# Case Study: A Two-Helix Minibinder Against a DUF6415 Family Protein

The target was a DUF6415 family natural product biosynthesis protein from *Streptomyces*.

Target sequence: MSARETDTTAQPDSLTELIEEGLAAAGILPTHHRVDQLDKQLRVEMDRLLPVVQAQADRLNKGTPDWYLQQRVIDSARRTLQDGPGDGLRSAAMQVRELALQCAALARYADLPGDSQ

Starting binder sequence: MDDDDEILRQIKRLIRMTIIQLQLIIIAGDPSPKAINELVILLAELFSLIPEYFRRRRERKRRQ

Here is the predicted structure of the unmutated complex.
Amino acid sequence: MSARETDTTAQPDSLTELIEEGLAAAGILPTHHRVDQLDKQLRVEMDRLLPVVQAQADRLNKGTPDWYLQQRVIDSARRTLQDGPGDGLRSAAMQVRELALQCAALARYADLPGDSQ
Amino acid sequence: MDDDDEILRQIKRLIRMTIIQLQLIIIAGDPSPKAINELVILLAELFSLIPEYFRRRRERKRRQ
């Protein structure tokens, strides 16, 4: 029965694969074009996730450890989005790796129920 | 001067990434082998750059 997979634009799988490829970018260096693609795609996903994760953080008790940890991830991601693309292939790949890691953290929070402890 | 700044920039980036990786492990509550391996890789990279930074600073001081 495949009807349950109709929400299968592969958004969760596509995001997971995007993050994994981004995390691997600093190992075997991709082409400059591929690095630029990953950079842009990760920024789009972060822009989508940030309002969701911020809304969750706004429901937490301010000043608690959970709130502080989640807000720190949000603030870090926003700061990185203000940075431009990296210079040179290795530096750009390292920036992609950082974006992927921040995107993974945002995605983890977005996947948590709003009432988690 | 610019070389030292570039290595320092890379060190700062690796520190930020290490902090985020630790937060991912904390969120998970039960760290996976993959998450631990990523942390180890980040630390290995950081420890590779720190001695290089100090080596270059020592050479610069000896020249000046």

Every structure and every effect on binding described here was inferred by computation; none was observed in an experiment.

## Step 1: Arg16→Ile and Leu42→Ala

The starting design served as the first baseline. Arg16, on the binder's first helix, formed a salt bridge with the target's Glu98. Leu42, on the second helix, made only slight contact with the target's Arg97 and Leu101.

The consequences of this pair for binding were predicted as follows: binding worsened greatly. The model gave no reliable placement, so no new contacts can be described. Isoleucine carries no charge to pair with Glu98, which may have contributed. The baseline was unchanged.

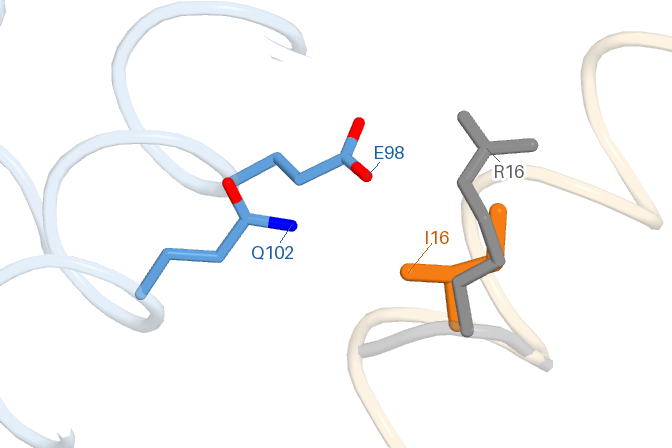
Close-up of Arg16→Ile laid onto the earlier design's pose, with the old side chain in gray, the new one in orange and target residues Glu98 and Gln102 in blue. Each close-up shows one of several predicted models, with close polar atoms joined by dashes; the discussion ignores those that don't recur across predictions.

## Step 2: Gln10→Leu, Arg13→Leu, Met17→Leu and Leu24→Phe

All four positions lay on helix 1. Gln10 grazed the target's Ser91 and Met94. Arg13 lay against Met94, Gln95 and Glu98 and formed a salt bridge with Glu98. Met17 was in contact with Arg97, Glu98 and Leu101, and Leu24 with Leu101, Ala104, Ala105 and Arg108.

In the four-change variant, the modelled interaction with the target was greatly weakened, and the binder could not be placed with confidence. Losing the positive charge of Arg13 beside Glu98 is one plausible cause, though the changes were not separated. The baseline stayed as it was.

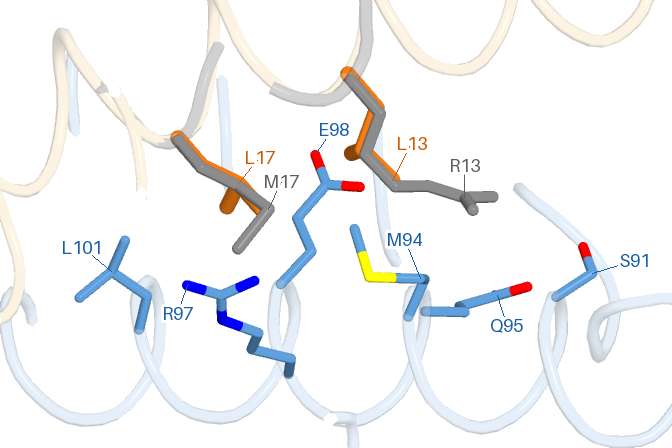
Close-up of Arg13→Leu and Met17→Leu laid onto the earlier design's pose, with target residues Ser91, Met94, Gln95, Arg97, Glu98 and Leu101.

## Step 3: Arg13→Lys and Gln23→Ile

Arg13 had its salt bridge with Glu98 and its contacts with Met94 and Gln95. Gln23, farther along helix 1, hydrogen-bonded to the backbone of the target's Leu69.

With Lys13 and Ile23 in the binder, its affinity for the target was predicted to rise. Lys13 formed salt bridges with both Asp83 and Glu98 and a hydrogen bond to Gln95, while Ile23 lay against Leu69, Arg72 and Val73. Arg9 also gained hydrogen bonds to Ser91 and the backbone of Gly84, and Ile20 reached Val73. A nonpolar side chain probably suited the Leu69 and Val73 surface better than glutamine. Both changes entered the baseline, with the credit undivided.

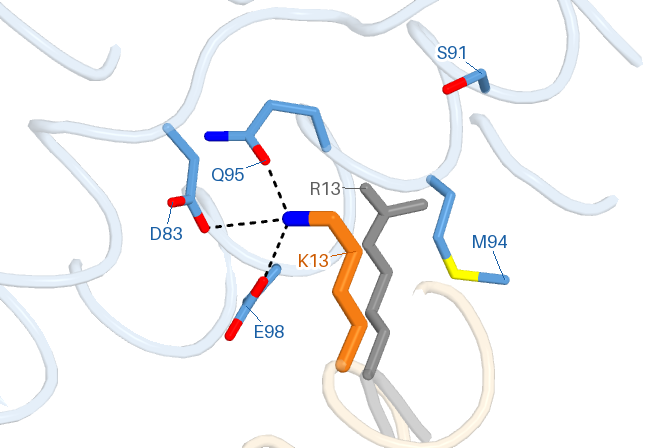
Close-up of Arg13→Lys, with target residues Asp83, Ser91, Met94, Gln95 and Glu98.

## Step 4: Arg9→His, Lys13→Leu, Ile23→Phe and Leu42→Met

Arg9 held hydrogen bonds to Ser91 and the backbone of Gly84. Lys13 bridged Asp83 and Glu98, Ile23 covered Leu69, Arg72 and Val73, and Leu42 on helix 2 brushed Arg97.

The consequences of this set for binding, as predicted: binding worsened greatly. No dependable arrangement emerged from which to read contacts. Leucine cannot replace the charge that Lys13 offered to two acidic residues, a likely but unisolated factor. None of the four changes was kept.

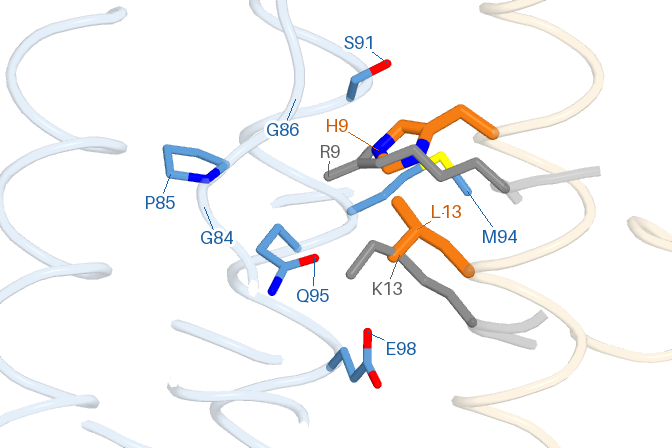
Close-up of Lys13→Leu and Arg9→His, with target residues Gly84, Pro85, Gly86, Ser91, Met94, Gln95 and Glu98.

## Step 5: Ile20→Thr and Arg56→Lys

Ile20, on helix 1, lay against the target's Val73, Leu101 and Gln102. Arg56, on helix 2, had no lasting contact with the target.

In the Ile20→Thr, Arg56→Lys variant, the predicted interaction with the target was strengthened. Thr20 stayed against Leu101 and Gln102 and added a hydrogen bond to Gln102, giving up Val73. Lys56 remained without steady contact. Threonine's polar group probably suited the glutamine better than isoleucine did, although the pair was tested together. Both changes joined the baseline.

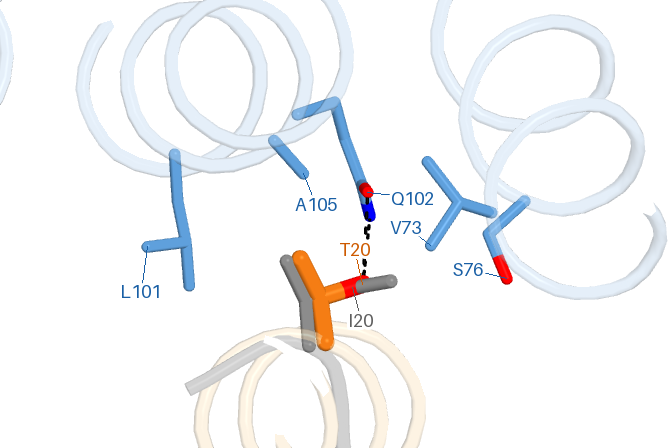
Close-up of Ile20→Thr, with target residues Val73, Ser76, Leu101, Gln102 and Ala105.

## Step 6: Arg9→Asp, Arg16→Tyr, Ile23→Trp and Ile27→Met

Arg9 still bonded to Ser91 and the Gly84 backbone. Arg16 now lay against Arg79, hydrogen-bonded to Thr80 and formed salt bridges with Asp83 and Glu98. Ile23 met Leu69, Arg72 and Val73, and Ile27, near the end of helix 1, met Arg108 and Tyr109.

With these four changes, the binder's affinity for the target was predicted to fall steeply. Its placement became too uncertain for contacts to be assigned. Tyrosine's lack of positive charge opposite Asp83 and Glu98 may be part of the reason. The baseline was retained.

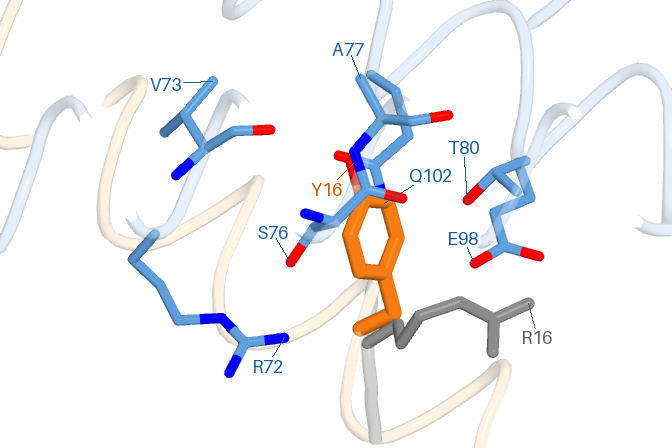
Close-up of Arg16→Tyr laid onto the earlier design's pose, with target residues Arg72, Val73, Ser76, Ala77, Thr80, Glu98 and Gln102.

## Step 7: Leu24→Ile and Ala28→Leu

Leu24 lay against the target's Ala105 and Arg108. Ala28, one turn further on in helix 1, only grazed Arg108.

The consequences for binding, as predicted: binding worsened. Ile24 kept Ala105 but lost Arg108. Leu28 settled against Arg108, Tyr109 and Leu112, and its backbone hydrogen-bonded to Arg108. Ile27 meanwhile left Arg108 and Tyr109 for Leu69. The larger Leu28 may have displaced Ile27, but the contacts do not show why the exchange was unfavorable. The baseline did not change.

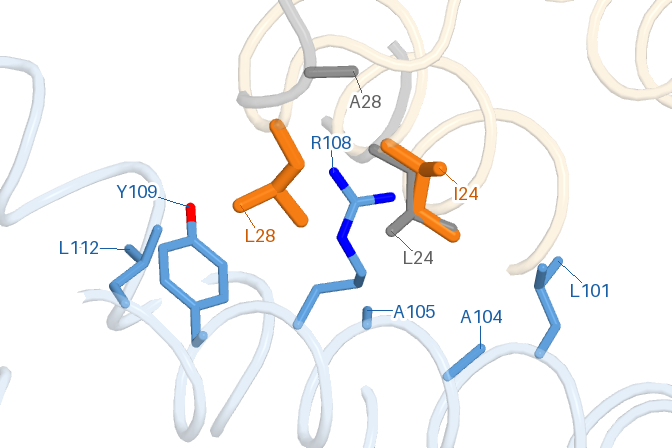
Close-up of Leu24→Ile and Ala28→Leu, with target residues Leu101, Ala104, Ala105, Arg108, Tyr109 and Leu112.

## Step 8: Arg16→Tyr and Glu45→Asp

Arg16 had its contact with Arg79, its hydrogen bond to Thr80 and its salt bridges with Asp83 and Glu98. Glu45, on helix 2, formed a salt bridge with the target's Arg97.

In the Arg16→Tyr, Glu45→Asp variant, the modelled interaction with the target was greatly weakened. Tyr16 kept only Arg79, while Asp45 preserved the salt bridge with Arg97. Small gains appeared elsewhere: Gln10 on Met94, Gln21 on Leu101 and Leu24 on Ala104. Since the Arg97 bridge survived, the lost charge pairing at position 16 is the likelier cause. Neither change was carried forward.

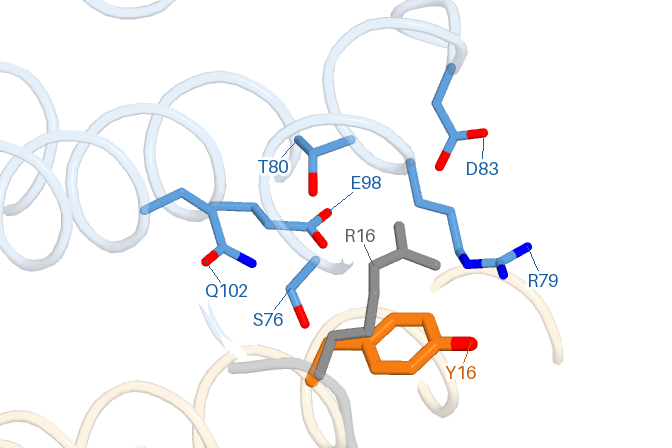
Close-up of Arg16→Tyr, with target residues Ser76, Arg79, Thr80, Asp83, Glu98 and Gln102.

## Step 9: Ile27→Glu and Leu42→Ala

Ile27 lay against the target's Arg108 and Tyr109, and Leu42 brushed Arg97.

With Glu27 and Ala42 in the binder, its affinity for the target was predicted to fall sharply. No trustworthy set of contacts came with the result. Glutamate might have been expected to attract Arg108, so a possible explanation is that charge replaced a nonpolar contact with Tyr109. The two changes were not separated, and the baseline stood.

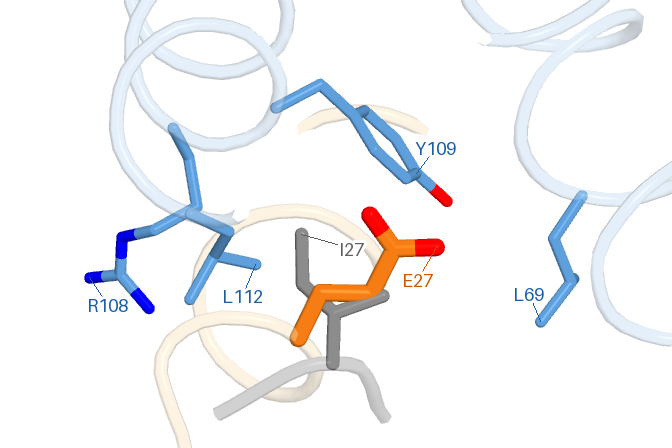
Close-up of Ile27→Glu laid onto the earlier design's pose, with target residues Leu69, Arg108, Tyr109 and Leu112.

## Step 10: Arg9→Gln, Gln10→Trp, Met17→Trp and Ile27→Val

Arg9 bonded to Ser91 and the Gly84 backbone, and Gln10 made slight contact with Met94. Met17 lay against Arg97, Glu98 and Leu101, and Ile27 against Arg108 and Tyr109.

The consequences of this set for binding were predicted thus: binding worsened greatly. The interface could not be modelled with confidence. Two bulky tryptophans may have been hard to accommodate, but no single change can be blamed. The baseline was kept.

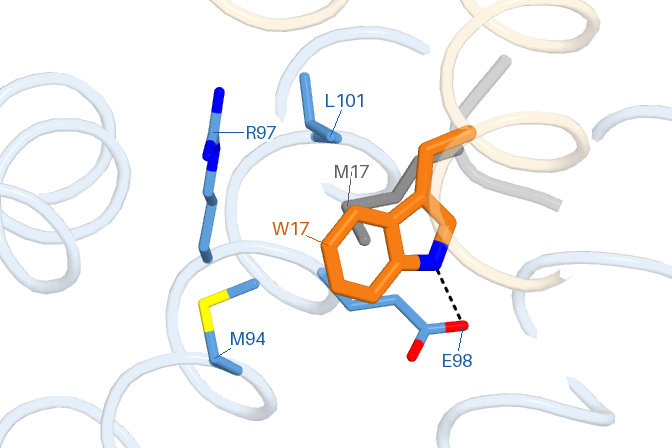
Close-up of Met17→Trp, with target residues Met94, Arg97, Glu98 and Leu101.

## Step 11: Lys13→Glu and Met17→Arg

Lys13 formed salt bridges with Asp83 and Glu98, hydrogen-bonded to Gln95 and lay against Gln95 and Glu98. Met17 contacted Arg97, Glu98 and Leu101.

In the Lys13→Glu, Met17→Arg variant, the predicted interaction with the target was greatly weakened, without a clear position for the binder. Glu13 would place a negative charge where two acidic target residues had met a positive one, so repulsion is a reasonable inference. The baseline remained in place.

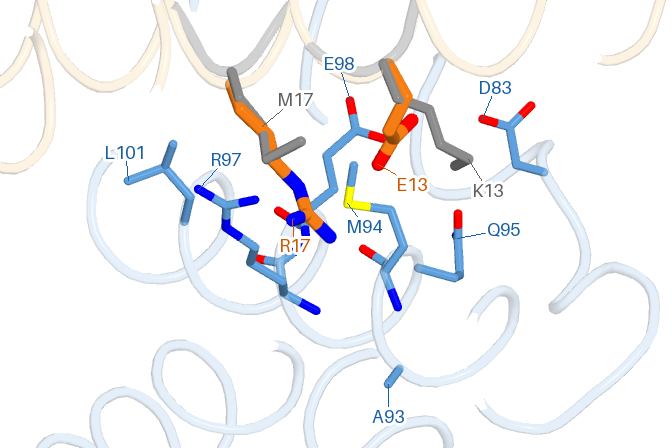
Close-up of Lys13→Glu and Met17→Arg laid onto the earlier design's pose, with target residues Asp83, Ala93, Met94, Gln95, Arg97, Glu98 and Leu101.

## Step 12: Ile23→Phe and Leu42→Asp

Ile23 lay against Leu69, Arg72 and Val73, and Leu42 touched Arg97 only lightly.

With Phe23 and Asp42, the binder's affinity for the target was predicted to fall steeply. Phe23 kept Leu69 and Val73, lost Arg72 and reached Ala105 and Tyr109. Asp42 formed a salt bridge with Arg97, but Glu45 lost its own, and Ile27 lost Arg108. Lys13, Gln21 and Leu24 gained contacts with Met94, Leu101 and Ala104 respectively. One acid apparently replaced another at Arg97, yet the contacts do not account for so large a drop. The baseline was unaltered.

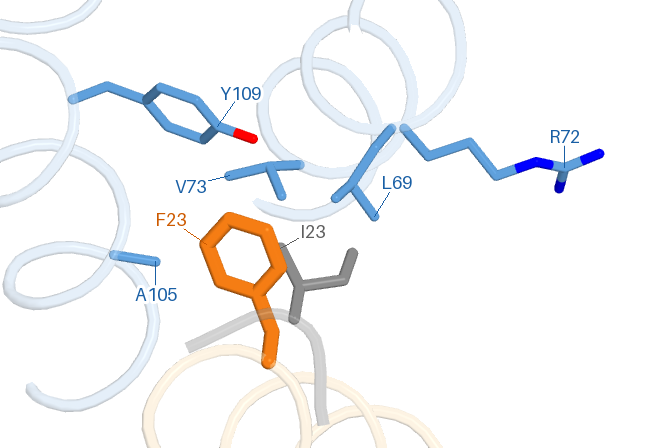
Close-up of Ile23→Phe, with target residues Leu69, Arg72, Val73, Ala105 and Tyr109.

## Step 13: Lys13→Met, Leu24→Lys, Ile41→Val and Glu45→Thr

Lys13 bridged Asp83 and Glu98 and bonded to Gln95. Leu24 lay against Ala105 and Arg108. On helix 2, Ile41 grazed Arg97 and Glu45 formed a salt bridge with it.

The consequences for binding, as predicted: binding worsened greatly. No contacts could be assigned reliably. The set removed charged partners for Asp83, Glu98 and Arg97 together, a plausible source of the loss. All four changes were set aside.

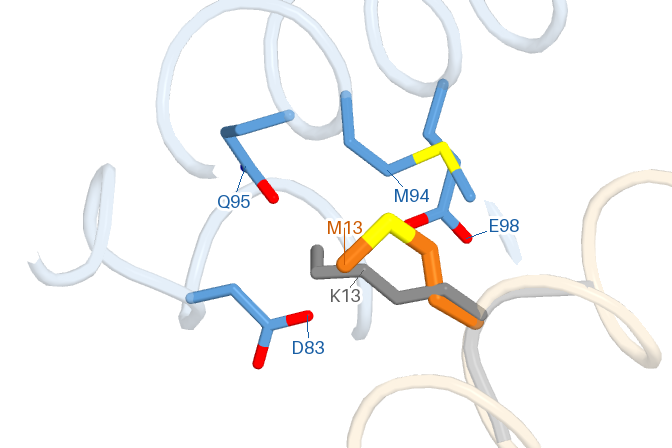
Close-up of Lys13→Met laid onto the earlier design's pose, with target residues Asp83, Met94, Gln95 and Glu98.

## Step 14: Glu6→Phe, Leu14→Trp, Arg16→Lys and Leu24→Phe

Near the start of helix 1, Glu6 grazed Ser91. Leu14 made slight contact with Met94 and Arg97. Arg16 engaged Arg79, Thr80, Asp83 and Glu98, and Leu24 lay against Ala105 and Arg108.

In this four-change variant, the modelled interaction with the target was greatly weakened, and its geometry was unreliable. Lys16 retained the positive charge, so charge loss there cannot explain the result; the three added aromatic side chains may have been too bulky. The baseline carried on unchanged.

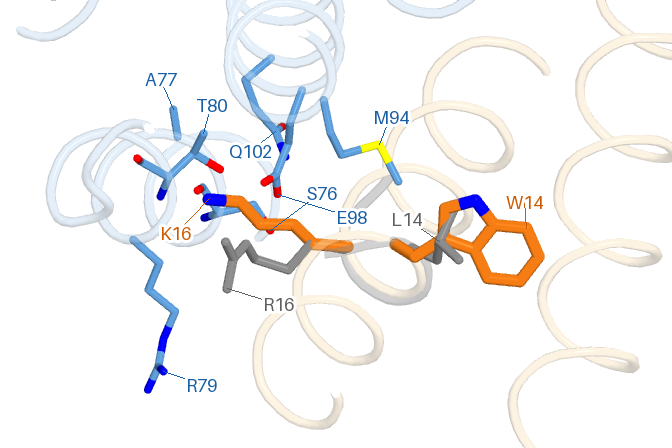
Close-up of Arg16→Lys and Leu14→Trp laid onto the earlier design's pose, with target residues Ser76, Ala77, Arg79, Thr80, Met94, Glu98 and Gln102.

## Step 15: Lys13→Ser and Arg16→Asp

Lys13 and Arg16 both formed salt bridges with Asp83 and Glu98. Lys13 also bonded to Gln95, and Arg16 to Thr80.

With Ser13 and Asp16 in the binder, its affinity for the target was predicted to fall. Ser13 kept a hydrogen bond to Glu98. Asp16 formed a salt bridge with Arg72 but sat close to the like-charged Glu98. Gln10, Ile23 and Leu24 gained contacts with Met94, Tyr109 and Ala104, while Thr20 lost its bond to Gln102. The loss of two positive charges facing acidic residues probably outweighed the new bridge. The baseline was kept.

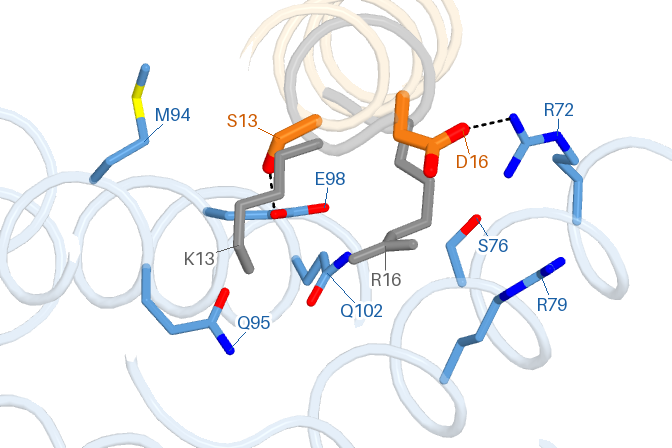
Close-up of Arg16→Asp and Lys13→Ser, with target residues Arg72, Ser76, Arg79, Met94, Gln95, Glu98 and Gln102.

## Step 16: Glu6→Leu and Arg9→Lys

Glu6 grazed Ser91. Arg9 hydrogen-bonded to Ser91 and to the backbone of Gly84.

The consequences of this pair for binding were predicted as follows: binding held about level. Neither Leu6 nor Lys9 kept a steady contact with the target, which suggests that the contacts lost contributed little overall. With no clear gain, the pair was not adopted.

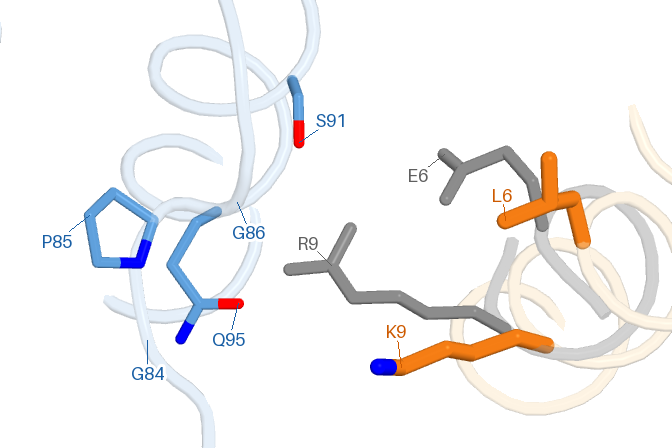
Close-up of Arg9→Lys and Glu6→Leu, with target residues Gly84, Pro85, Gly86, Ser91 and Gln95.

## Step 17: Asp5→Arg, Ile19→Glu, Asn37→Ala and Phe47→Gly

Ile19, on helix 1, lay against the target's Arg72. Asp5 on the same helix, and Asn37 and Phe47 on helix 2, had no steady contact with the target.

In this four-change variant, the predicted interaction with the target was strengthened. Glu19 formed a salt bridge with Arg72 and a hydrogen bond to Ser76, while Ile23 lost its contact with Arg72. The other three new residues still touched nothing steadily. Opposite charge at Arg72 offers a likely reason, but the others' share is unknown. All four changes entered the baseline.

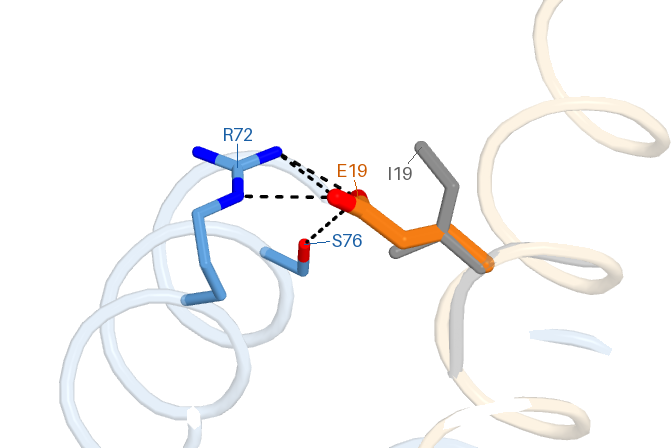
Close-up of Ile19→Glu, with target residues Arg72 and Ser76.

## Step 18: Lys13→Arg and Arg16→Leu

Lys13 kept its salt bridges with Asp83 and Glu98 and its bond to Gln95. Arg16 had the same two salt bridges, a hydrogen bond to Thr80 and contacts with Ser76, Arg79 and Glu98.

With Arg13 and Leu16, the binder's affinity for the target was predicted to fall steeply. Arg13 bonded to the Ser91 backbone and lay against Met94 and Gln95, but bridged neither acid. Leu16 only skimmed Arg72 and Glu98. Hydrogen bonds from Glu6, Glu19 and Thr20 to Ser91, Ser76 and Gln102 disappeared, while Gln21 and Leu24 gained Leu101 and Ala104. The loss of all four salt bridges to Asp83 and Glu98 is the probable reason. The baseline was not changed.

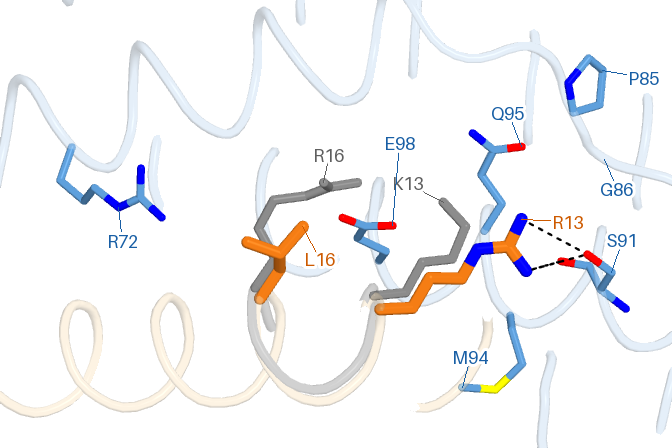
Close-up of Lys13→Arg and Arg16→Leu, with target residues Arg72, Pro85, Gly86, Ser91, Met94, Gln95 and Glu98.

## The Final Design

The best design overall was the variant from step 17, which combined the changes of steps 3, 5 and 17. It was predicted to bind far better than the starting design.

Final binder sequence: MDDDREILRQIKKLIRMTETQLILIIIAGDPSPKAIAELVILLAELGSLIPEYFRKRRERKRRQ

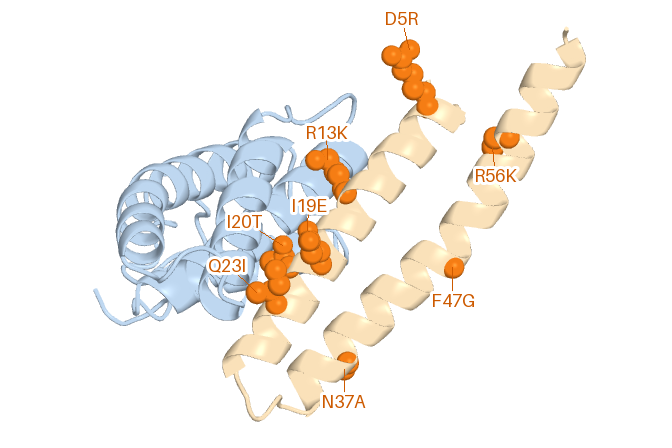
The whole final complex, with the target in pale blue, the binder in pale orange and the side chains that differ from the start as orange spheres.

## What This Target Wants From a Binder

The predictions favor a first helix that carries most of the interface, with positive charge facing the target's Asp83 and Glu98. Lysine at 13 and arginine at 16 filled that role. Uncharged or acidic replacements at either position always accompanied a loss, though always alongside other changes. Charge alone may not suffice: lysine at 16 and a return to arginine at 13 also appeared only in losing sets.

Nearer the end of the helix, the predictions favor nonpolar side chains of moderate size: isoleucine at 23 for Leu69 and Val73, leucine at 24 for Ala105 and Arg108, and isoleucine at 27 for Arg108 and Tyr109. Aromatic residues at 23 and 24 and charge at 24 and 27 are best avoided, with the caution that none was tested alone. Methionine at 17, against Arg97, Glu98 and Leu101, also had no successful replacement.

Between these regions, polar side chains seemed to help: threonine at 20 for Gln102, and glutamate at 19 for Arg72 and Ser76. On helix 2, an acid at 45 can pair with Arg97, and aspartate kept that bridge as glutamate did. Contacts with Ser91 and Gly84 from positions 6 and 9 looked dispensable when leucine and lysine replaced the original residues. The broader lesson is to match the target's charges first, keep the nonpolar contacts modest in size, and judge a new contact by what it displaces.